Interviewer: The target is a peptidase A2 domain-containing protein from Sphingomonadales.

Target sequence: MLVQRCALDQHRLVIPVSVSKPSFDSGTFMGHFSQERHRALVDTGAQRTVVSRTVIAEQNLFRTGHMEFSGLHGPQTHSRYLAAIGIWAHRVDSNAASASLAGTELSIFAIETPFEVVDMDDNLNFDLILGFDVLKQFSFKFDHQDKEFEMVVKP

Starting minibinder: MEFKSLDELIKSAKLMRFYAKKVIDDENENVENVLRQYAKEAIEKFKKQQGVDVDLDEVLEKVKKQ

This is the structural model for those sequences.
């Protein structure tokens, strides 16, 4: 079982993610992820996943087109890109109750489909916004008593 | 990105076109643009791996016609 957990005493739910160009090697969908892990904000309120321009440039993603957003200062044009996304999660025994994840090795879960993502400006707090397009594939637990968010990446 | 034969490269590009059509919001021109970008990179990698130059337009024709 692969899980990601965040403490709820933080103002943001941020998890480690990798992004790469998608490819099909021998008929199998692949992301050729680097060891670099990006800070991904978990945001179920976002319809589309968004990636910073630095990450897009580093990964040299395939540009698919553009999209206009209405903003406070009129329409703004953003570029769209095709990406493979991998989520870094902790391997836990499915029979082990909520054991500490401290020092547990992270494993990448490669999502087996590409996504069309939108660019954004770089900022200090996160490199990606994981939207509902990605997040709807996973089970979530929001535990107020234990002050913990849990996402089951692979059951 | 690795291809042992031209047939593997063509099959990969066909799959990329198929999935691009599924995930890209609408425009056929955007799908064909992504396919062209992908095929260019695939041809470059194939040349490094197998020492064979392949014409981009021939690849794109084979992807669209099969």
């Amino acid at each position: 079982m692969l899980v990601q957990r965040c403490a709820l005493d933080q103002h943001r739910l941020v998890i480690p993610v990798s992004v790469s160009k998608p490819s099909f090697d021998s008929g199998t969908f692949m992301g050729h992820f680097s060891q670099e892990r990006h800070r991904a904000l978990v945001d179920t309120g976002a319809q589309r996943t968004v990636v910073s321009r630095t990450v897009i440039a580093e990964q040299n993603l395939f540009r698919t087109g553009h999209m206009e957003f209405s903003g406070l200062h009129g329409p703004q044009t953003h570029s769209r890109y095709l990406a493979a996304i991998g989520i870094w999660a902790h391997r836990v025994d499915s029979n082990a109750a909520s054991a500490s994840l401290a020092g547990t090795e992270l494993s990448i879960f490669a999502i087996e489909t590409p996504f069309e993502v939108v660019d954004m400006d770089d900022n200090l707090n996160f490199d990606l916004i994981l939207g509902f397009d990605v997040l709807k594939q996973f089970s979530f637990k929001f535990d107020h008593q234990d002050k913990e968010f849990e996402m089951v990446v692979k059951p | 990105m690795e291809f042992k034969s031209l047939d593997e490269l063509i099959k990969s590009a066909k799959l990329m076109r198929f999935y691009a059509k599924k995930v890209i919001d609408d425009e056929n021109e955007n799908v064909e643009n992504v396919l062209r970008q992908y095929a260019k990179e695939a041809i470059e990698k194939f040349k490094k791996q197998q020492g064979v130059d392949v014409d981009l337009d021939e690849v794109l024709e084979k992807v669209k016609k099969q």

Designer: All structures and binding effects discussed here are computed predictions, not measurements.

Interviewer: Characterise the effect on binding of changing the binder's Glu8→Asp and Ser12→Ala.

Designer: Predicted binding is about the same, so the starting design remains the current lead. Both sit in the first helix. Asp8 loses a glancing contact with target Ser26. Ala12 still rests against target Phe24 but cannot make serine's hydrogen bond to its backbone, which suggests that bond is dispensable.

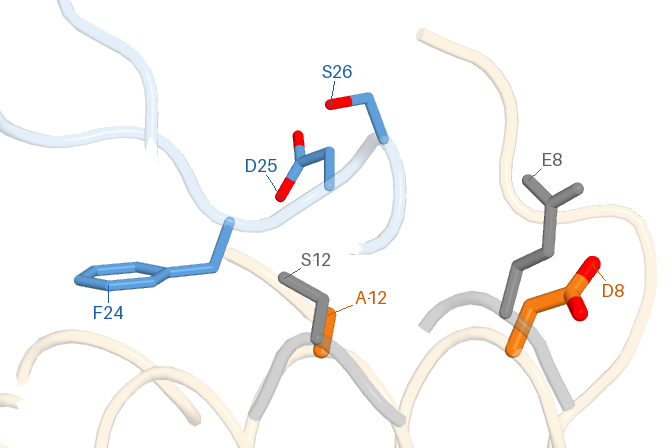
Glu8→Asp and Ser12→Ala near target Phe24, Asp25 and Ser26, with old side chains gray, new ones orange and target residues blue. Here and below, any dashes link polar atoms that lie close in one sampled model; the description keeps to bonds found in a majority of the models.

Interviewer: Would Val23→Ala with Asp25→Gly give me a better binder?

Designer: Yes, a better one by prediction, and both changes carry forward. Val23, in the first helix, only grazes target Leu82, Pro114 and Glu116, whereas Ala23 settles against target Phe115. Gly25, in the following loop, gives up a salt bridge to target Arg48. A closer fit may outweigh that loss, but neither change can be credited alone.

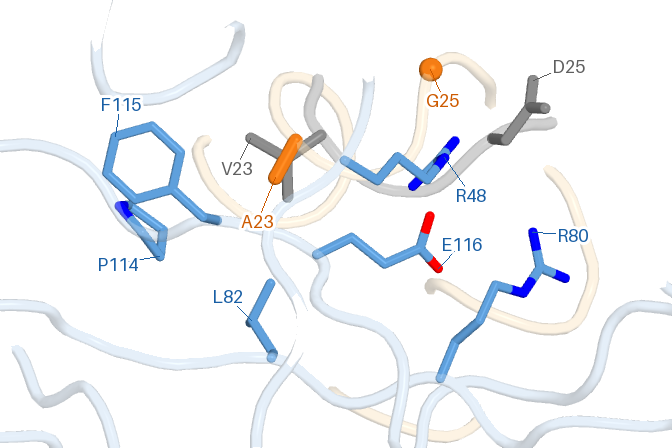
Val23→Ala and Asp25→Gly with target Arg48, Leu82, Pro114, Phe115 and Glu116.

Interviewer: How does binding shift, if at all, with Tyr19→Lys and Gln37→Ile?

Designer: It shifts far downward in the prediction, and the mutant has no reliable placement on the target. In the current lead, Tyr19 lies against target Phe24 and Pro114, while Gln37, in the second helix, touches target Phe62 and hydrogen-bonds to the backbone of target Arg63. Losing the ring, the amide or both could be responsible.

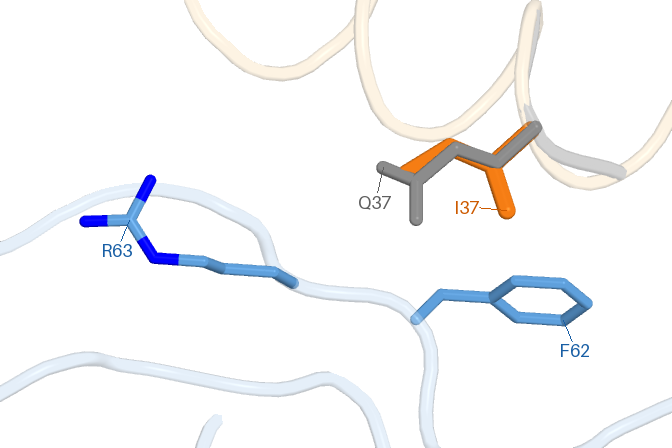
Gln37→Ile overlaid on the earlier pose, beside target Phe62 and Arg63.

Interviewer: Judge Asn30→Asp: does binding drop?

Designer: Yes, it is predicted to drop. This second-helix position keeps its contact with target Thr64 and gains a salt bridge to target Arg80, but binder Ala23 loses target Phe115. The new charge pair may come at the expense of packing elsewhere.

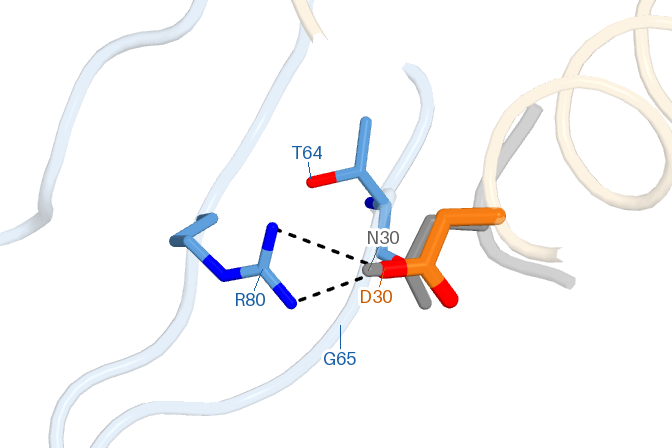
Asn30→Asp beside target Thr64, Gly65 and Arg80.

Interviewer: Would Met16→Ala bind more weakly than the current lead, or more strongly?

Designer: More strongly, the prediction says, and it carries forward. Methionine touches target Pro22 and Phe24; alanine keeps only Phe24. Binder Tyr38 loses some contacts, but binder Leu15 reaches target Thr28, and binder Met1 and Phe3 reach target Asp25. A small residue may let the first helix sit better against this target loop.

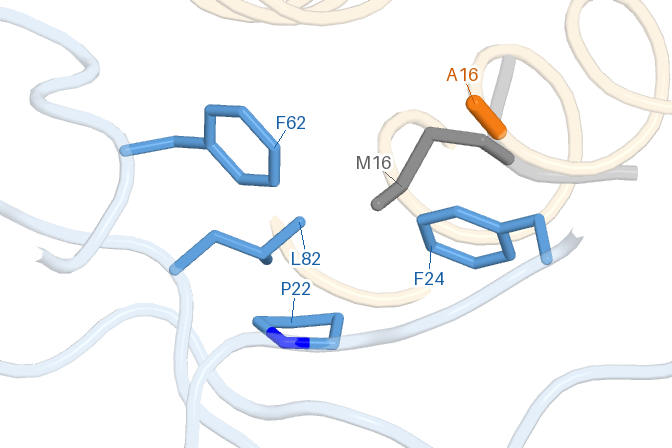
Met16→Ala among target Pro22, Phe24, Phe62 and Leu82.

Interviewer: My colleague thinks Leu15→Phe binds more poorly than the current lead. Is that true?

Designer: Yes, the prediction agrees, so Leu15 stays. Leucine contacts target Phe24, Gly27 and Thr28, while phenylalanine retains only Gly27. The rigid ring probably fits this stretch of loop less well.

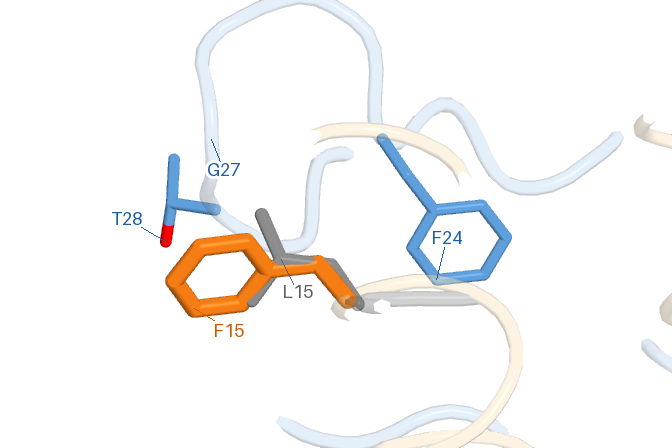
Leu15→Phe beside target Phe24, Gly27 and Thr28.

Interviewer: Characterise the effect of Glu41→Lys.

Designer: Predicted binding suffers badly. Glu41, in the second helix, forms a salt bridge with target Lys21 and leans on target Phe62. Lysine puts a positive charge beside Lys21 instead, and turning attraction into repulsion is the likely cause.

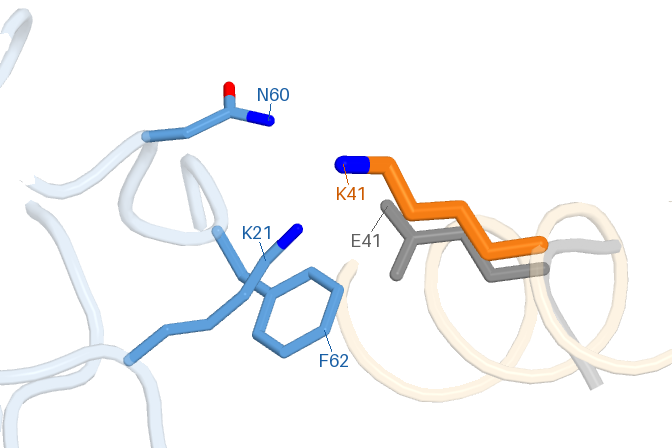
Glu41→Lys near target Lys21, Asn60 and Phe62.

Interviewer: Would ordering Ser12→Asp give me a better binder?

Designer: No, a much worse one is expected. The hydrogen bond moves from the backbone of target Phe24 to that of target Asp25, while binder Phe3 and Leu15 each lose a loop contact. Placing an acid against an acidic residue may unsettle the fit.

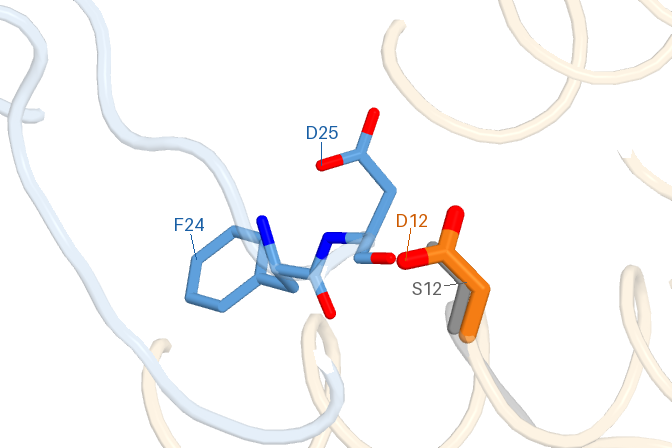
Ser12→Asp beside target Phe24 and Asp25.

Interviewer: How does binding shift with Glu8→Leu?

Designer: It shifts upward in the model, and this mutant becomes the current lead. Neither residue touches the target consistently, and binder Ser12 even loses its hydrogen bond, so the contacts don't explain the gain.

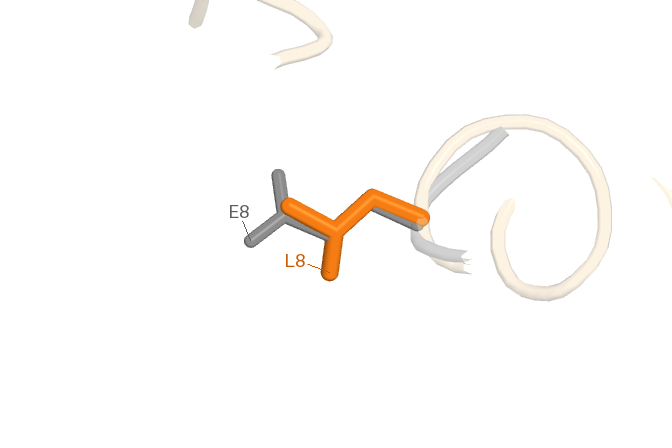
Glu8→Leu, with no target residue close enough to draw.

Interviewer: Judge Tyr19→Leu with Ile24→His: does binding drop?

Designer: Yes, predicted binding drops steeply, and the binder sits differently. Tyr19 normally meets target Phe24, Phe29 and Pro114. Leu19 leaves Pro114 and touches a broader patch, including target Pro22, Phe62 and Leu82. His24 loses isoleucine's contacts with target Thr64 and Glu116. Either change could be to blame, and extra neighbours in a different pose need not mean a better fit.

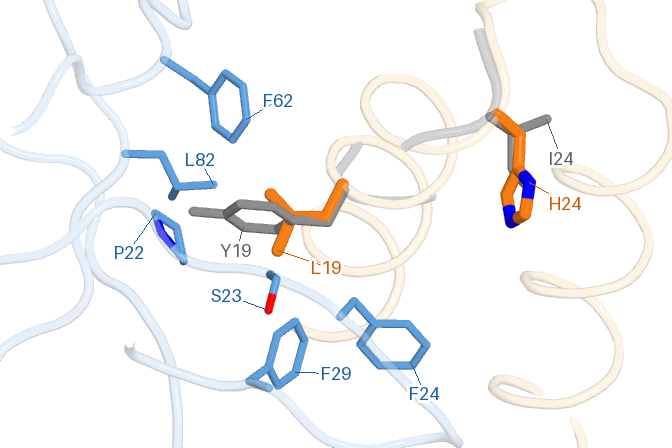
Tyr19→Leu and Ile24→His, with the old binder overlaid on the new pose, near target Pro22, Phe24, Phe29, Phe62 and Leu82.

Interviewer: Would Ser12→Met bind more weakly or more strongly?

Designer: Far more weakly, by prediction. Serine now only brushes target Phe24 and Asp25. Methionine lies against target Asp25 and Gly27, while binder Met1 and Phe3 each lose a contact with that loop. It may crowd the binder's N-terminus without gaining a hold on Phe24.

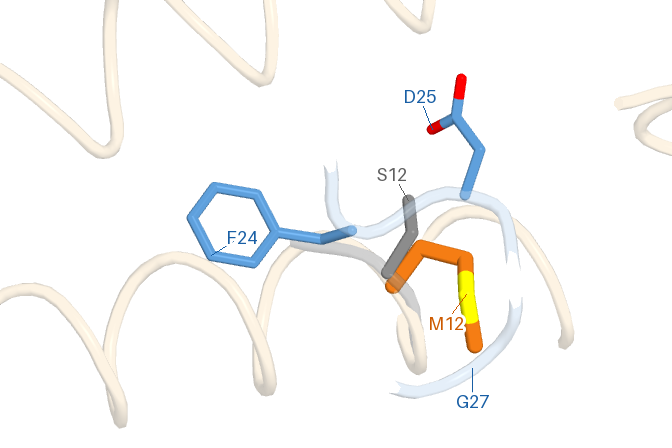
Ser12→Met beside target Phe24, Asp25 and Gly27.

Interviewer: Is my colleague right that Phe3→Arg with Lys22→Gln weakens binding?

Designer: Yes, weaker binding is predicted. Arg3 loses phenylalanine's contact with target Asp25 and forms no salt bridge in return, and binder Met1 also lets go. Position 22 only skims target Thr113 either way. That points toward the N-terminal change, though the pair isn't separated.

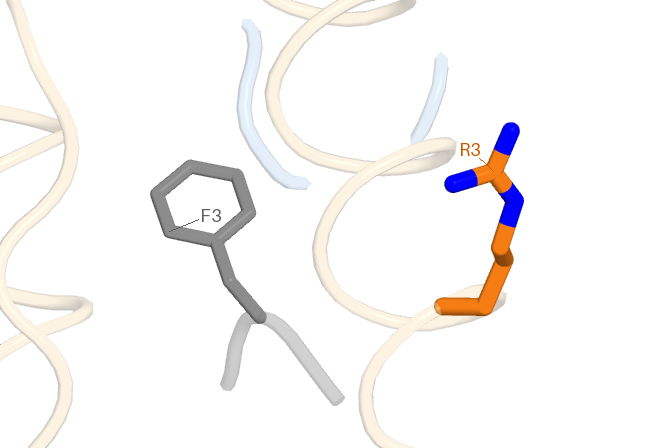
Phe3→Arg, with the old binder overlaid on the new pose and no target residue close enough to draw.

Interviewer: Characterise the effect of Glu27→Ser.

Designer: Predicted binding is essentially unaltered, so Glu27 stays. From the loop between the helices, it pairs with target Arg80 but also lies near negatively charged target Glu116. Serine removes both the attraction and the repulsion, which may cancel.

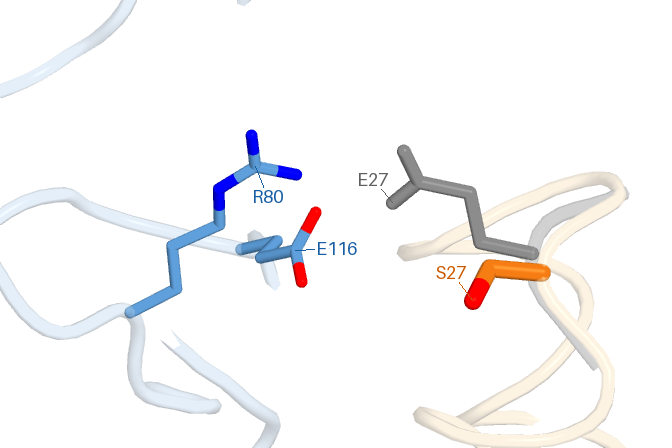
Glu27→Ser near target Arg80 and Glu116.

Interviewer: Would Tyr19→Asp give me a better binder?

Designer: No, the prediction is far worse, with no dependable bound arrangement. Tyrosine's ring nestles among target Phe24, Phe29 and Pro114, a nonpolar patch that a short, charged side chain probably cannot satisfy. This change stands alone, so it ties the loss directly to position 19.

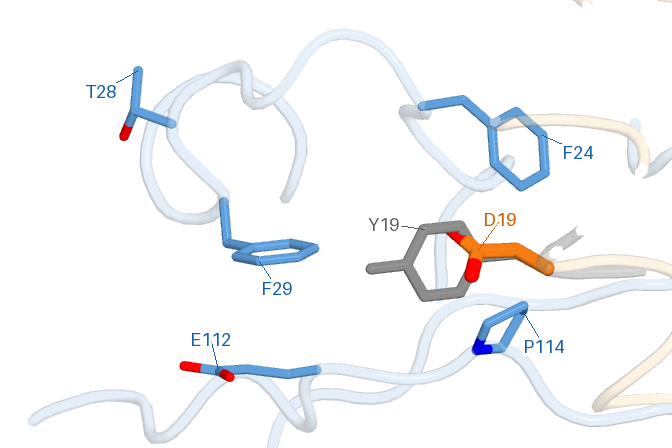
Tyr19→Asp among target Phe24, Thr28, Phe29, Glu112 and Pro114.

Interviewer: How does binding shift with Ala16→Leu?

Designer: Sharply downward, as modelled. Leucine touches target Phe24 just as alanine does, and binder Asn33 loses target Thr64. Since alanine also outperforms methionine here, the space probably suits only a small residue.

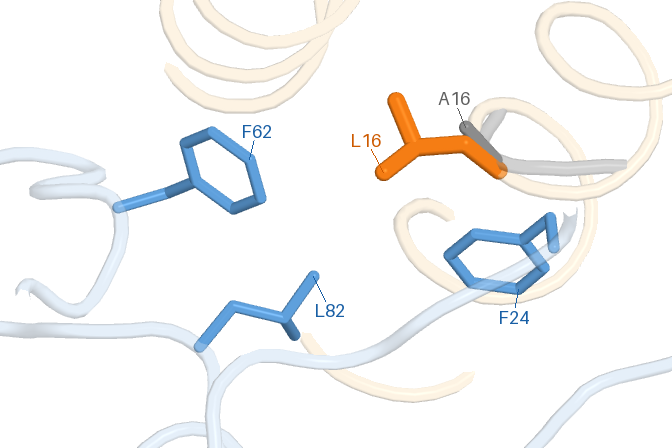
Ala16→Leu among target Phe24, Phe62 and Leu82.

Interviewer: Judge Gln37→Arg: does binding drop?

Designer: Yes, a large drop is predicted. Arginine keeps the hydrogen bond to the backbone of target Arg63, but leaves target Phe62 and brings its positive charge close to Arg63's own. Neutral glutamine presumably offers that bond without the repulsion.

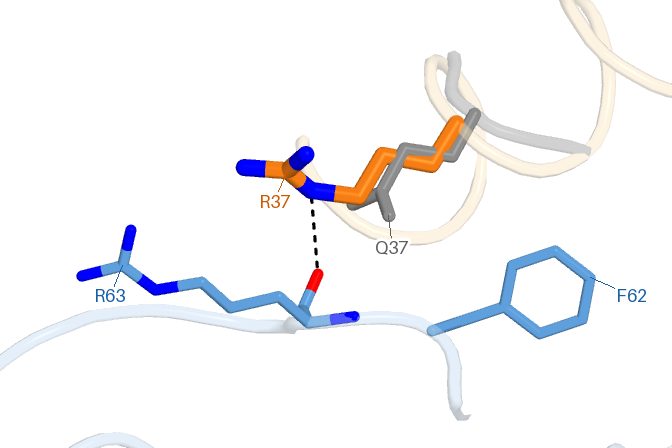
Gln37→Arg beside target Phe62 and Arg63.

Interviewer: Would Ser12→Tyr with Leu15→Gly bind more weakly or more strongly?

Designer: More strongly, by prediction, and both changes are kept. Tyr12 lies against target Phe24 and Asp25, which serine only brushes, while Gly15 largely gives up leucine's contacts with target Phe24 and Gly27. Binder Lys11 gains target Ser26 and binder Tyr19 gains target Thr28, though some N-terminal contacts go. Glycine may make room for the ring one helical turn away, but neither change is tested alone.

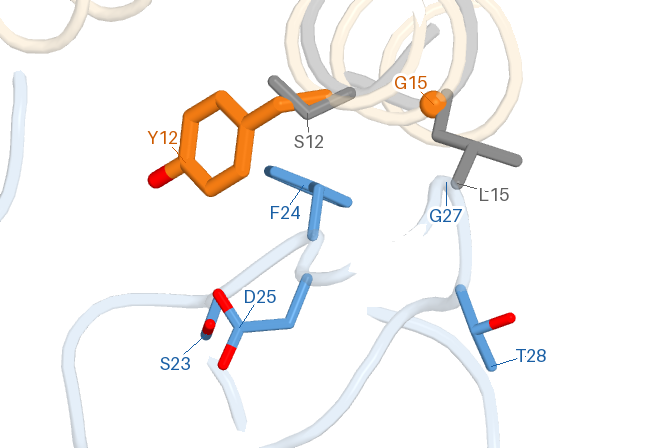
Ser12→Tyr and Leu15→Gly along target Ser23, Phe24, Asp25, Gly27 and Thr28.

Interviewer: Which design comes out best overall?

Designer: That last mutant, which has a confidently modelled interface and is predicted to bind far better than the start. It carries Glu8→Leu, Ser12→Tyr, Leu15→Gly, Met16→Ala, Val23→Ala and Asp25→Gly.

Final sequence: MEFKSLDLLIKYAKGARFYAKKAIGDENENVENVLRQYAKEAIEKFKKQQGVDVDLDEVLEKVKKQ

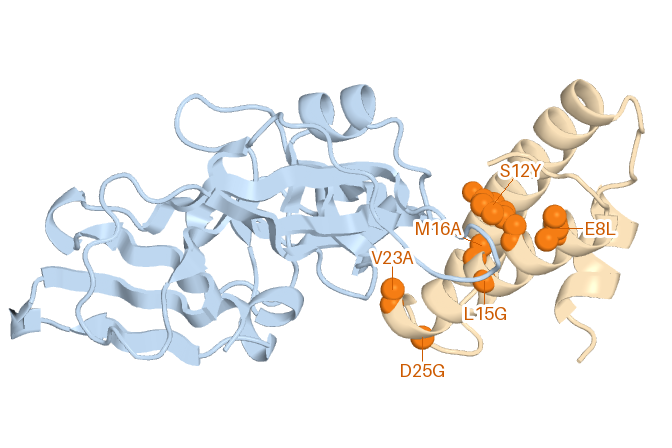
The final complex, with the target pale blue, the binder pale orange and side chains that differ from the start as orange spheres.

Interviewer: What does this target want from a binder?

Designer: The predictions favor surrounding target Phe24 with aromatic rings and small residues: binder Tyr19, which also reaches target Phe29 and Pro114, Ala16, and Tyr12 paired with Gly15. Binder Tyr38 also contacts Phe24, though it is never varied. Further along, the favored design places Ala23 against target Pro114 and Phe115, and Ile24 against target Thr64 and Glu116.

On the second helix, the predictions favor neutral Asn30 at target Thr64, neutral Gln37 at target Phe62 and Arg63, and acidic Glu41 opposite target Lys21. They disfavor positive charge at binder positions 37 and 41, aspartate at 12, 19 or 30, methionine at 12, phenylalanine at 15 and bulk at 16. Salt bridges to target Arg48 and Arg80 appear expendable, whereas the one to Lys21 looks worth keeping.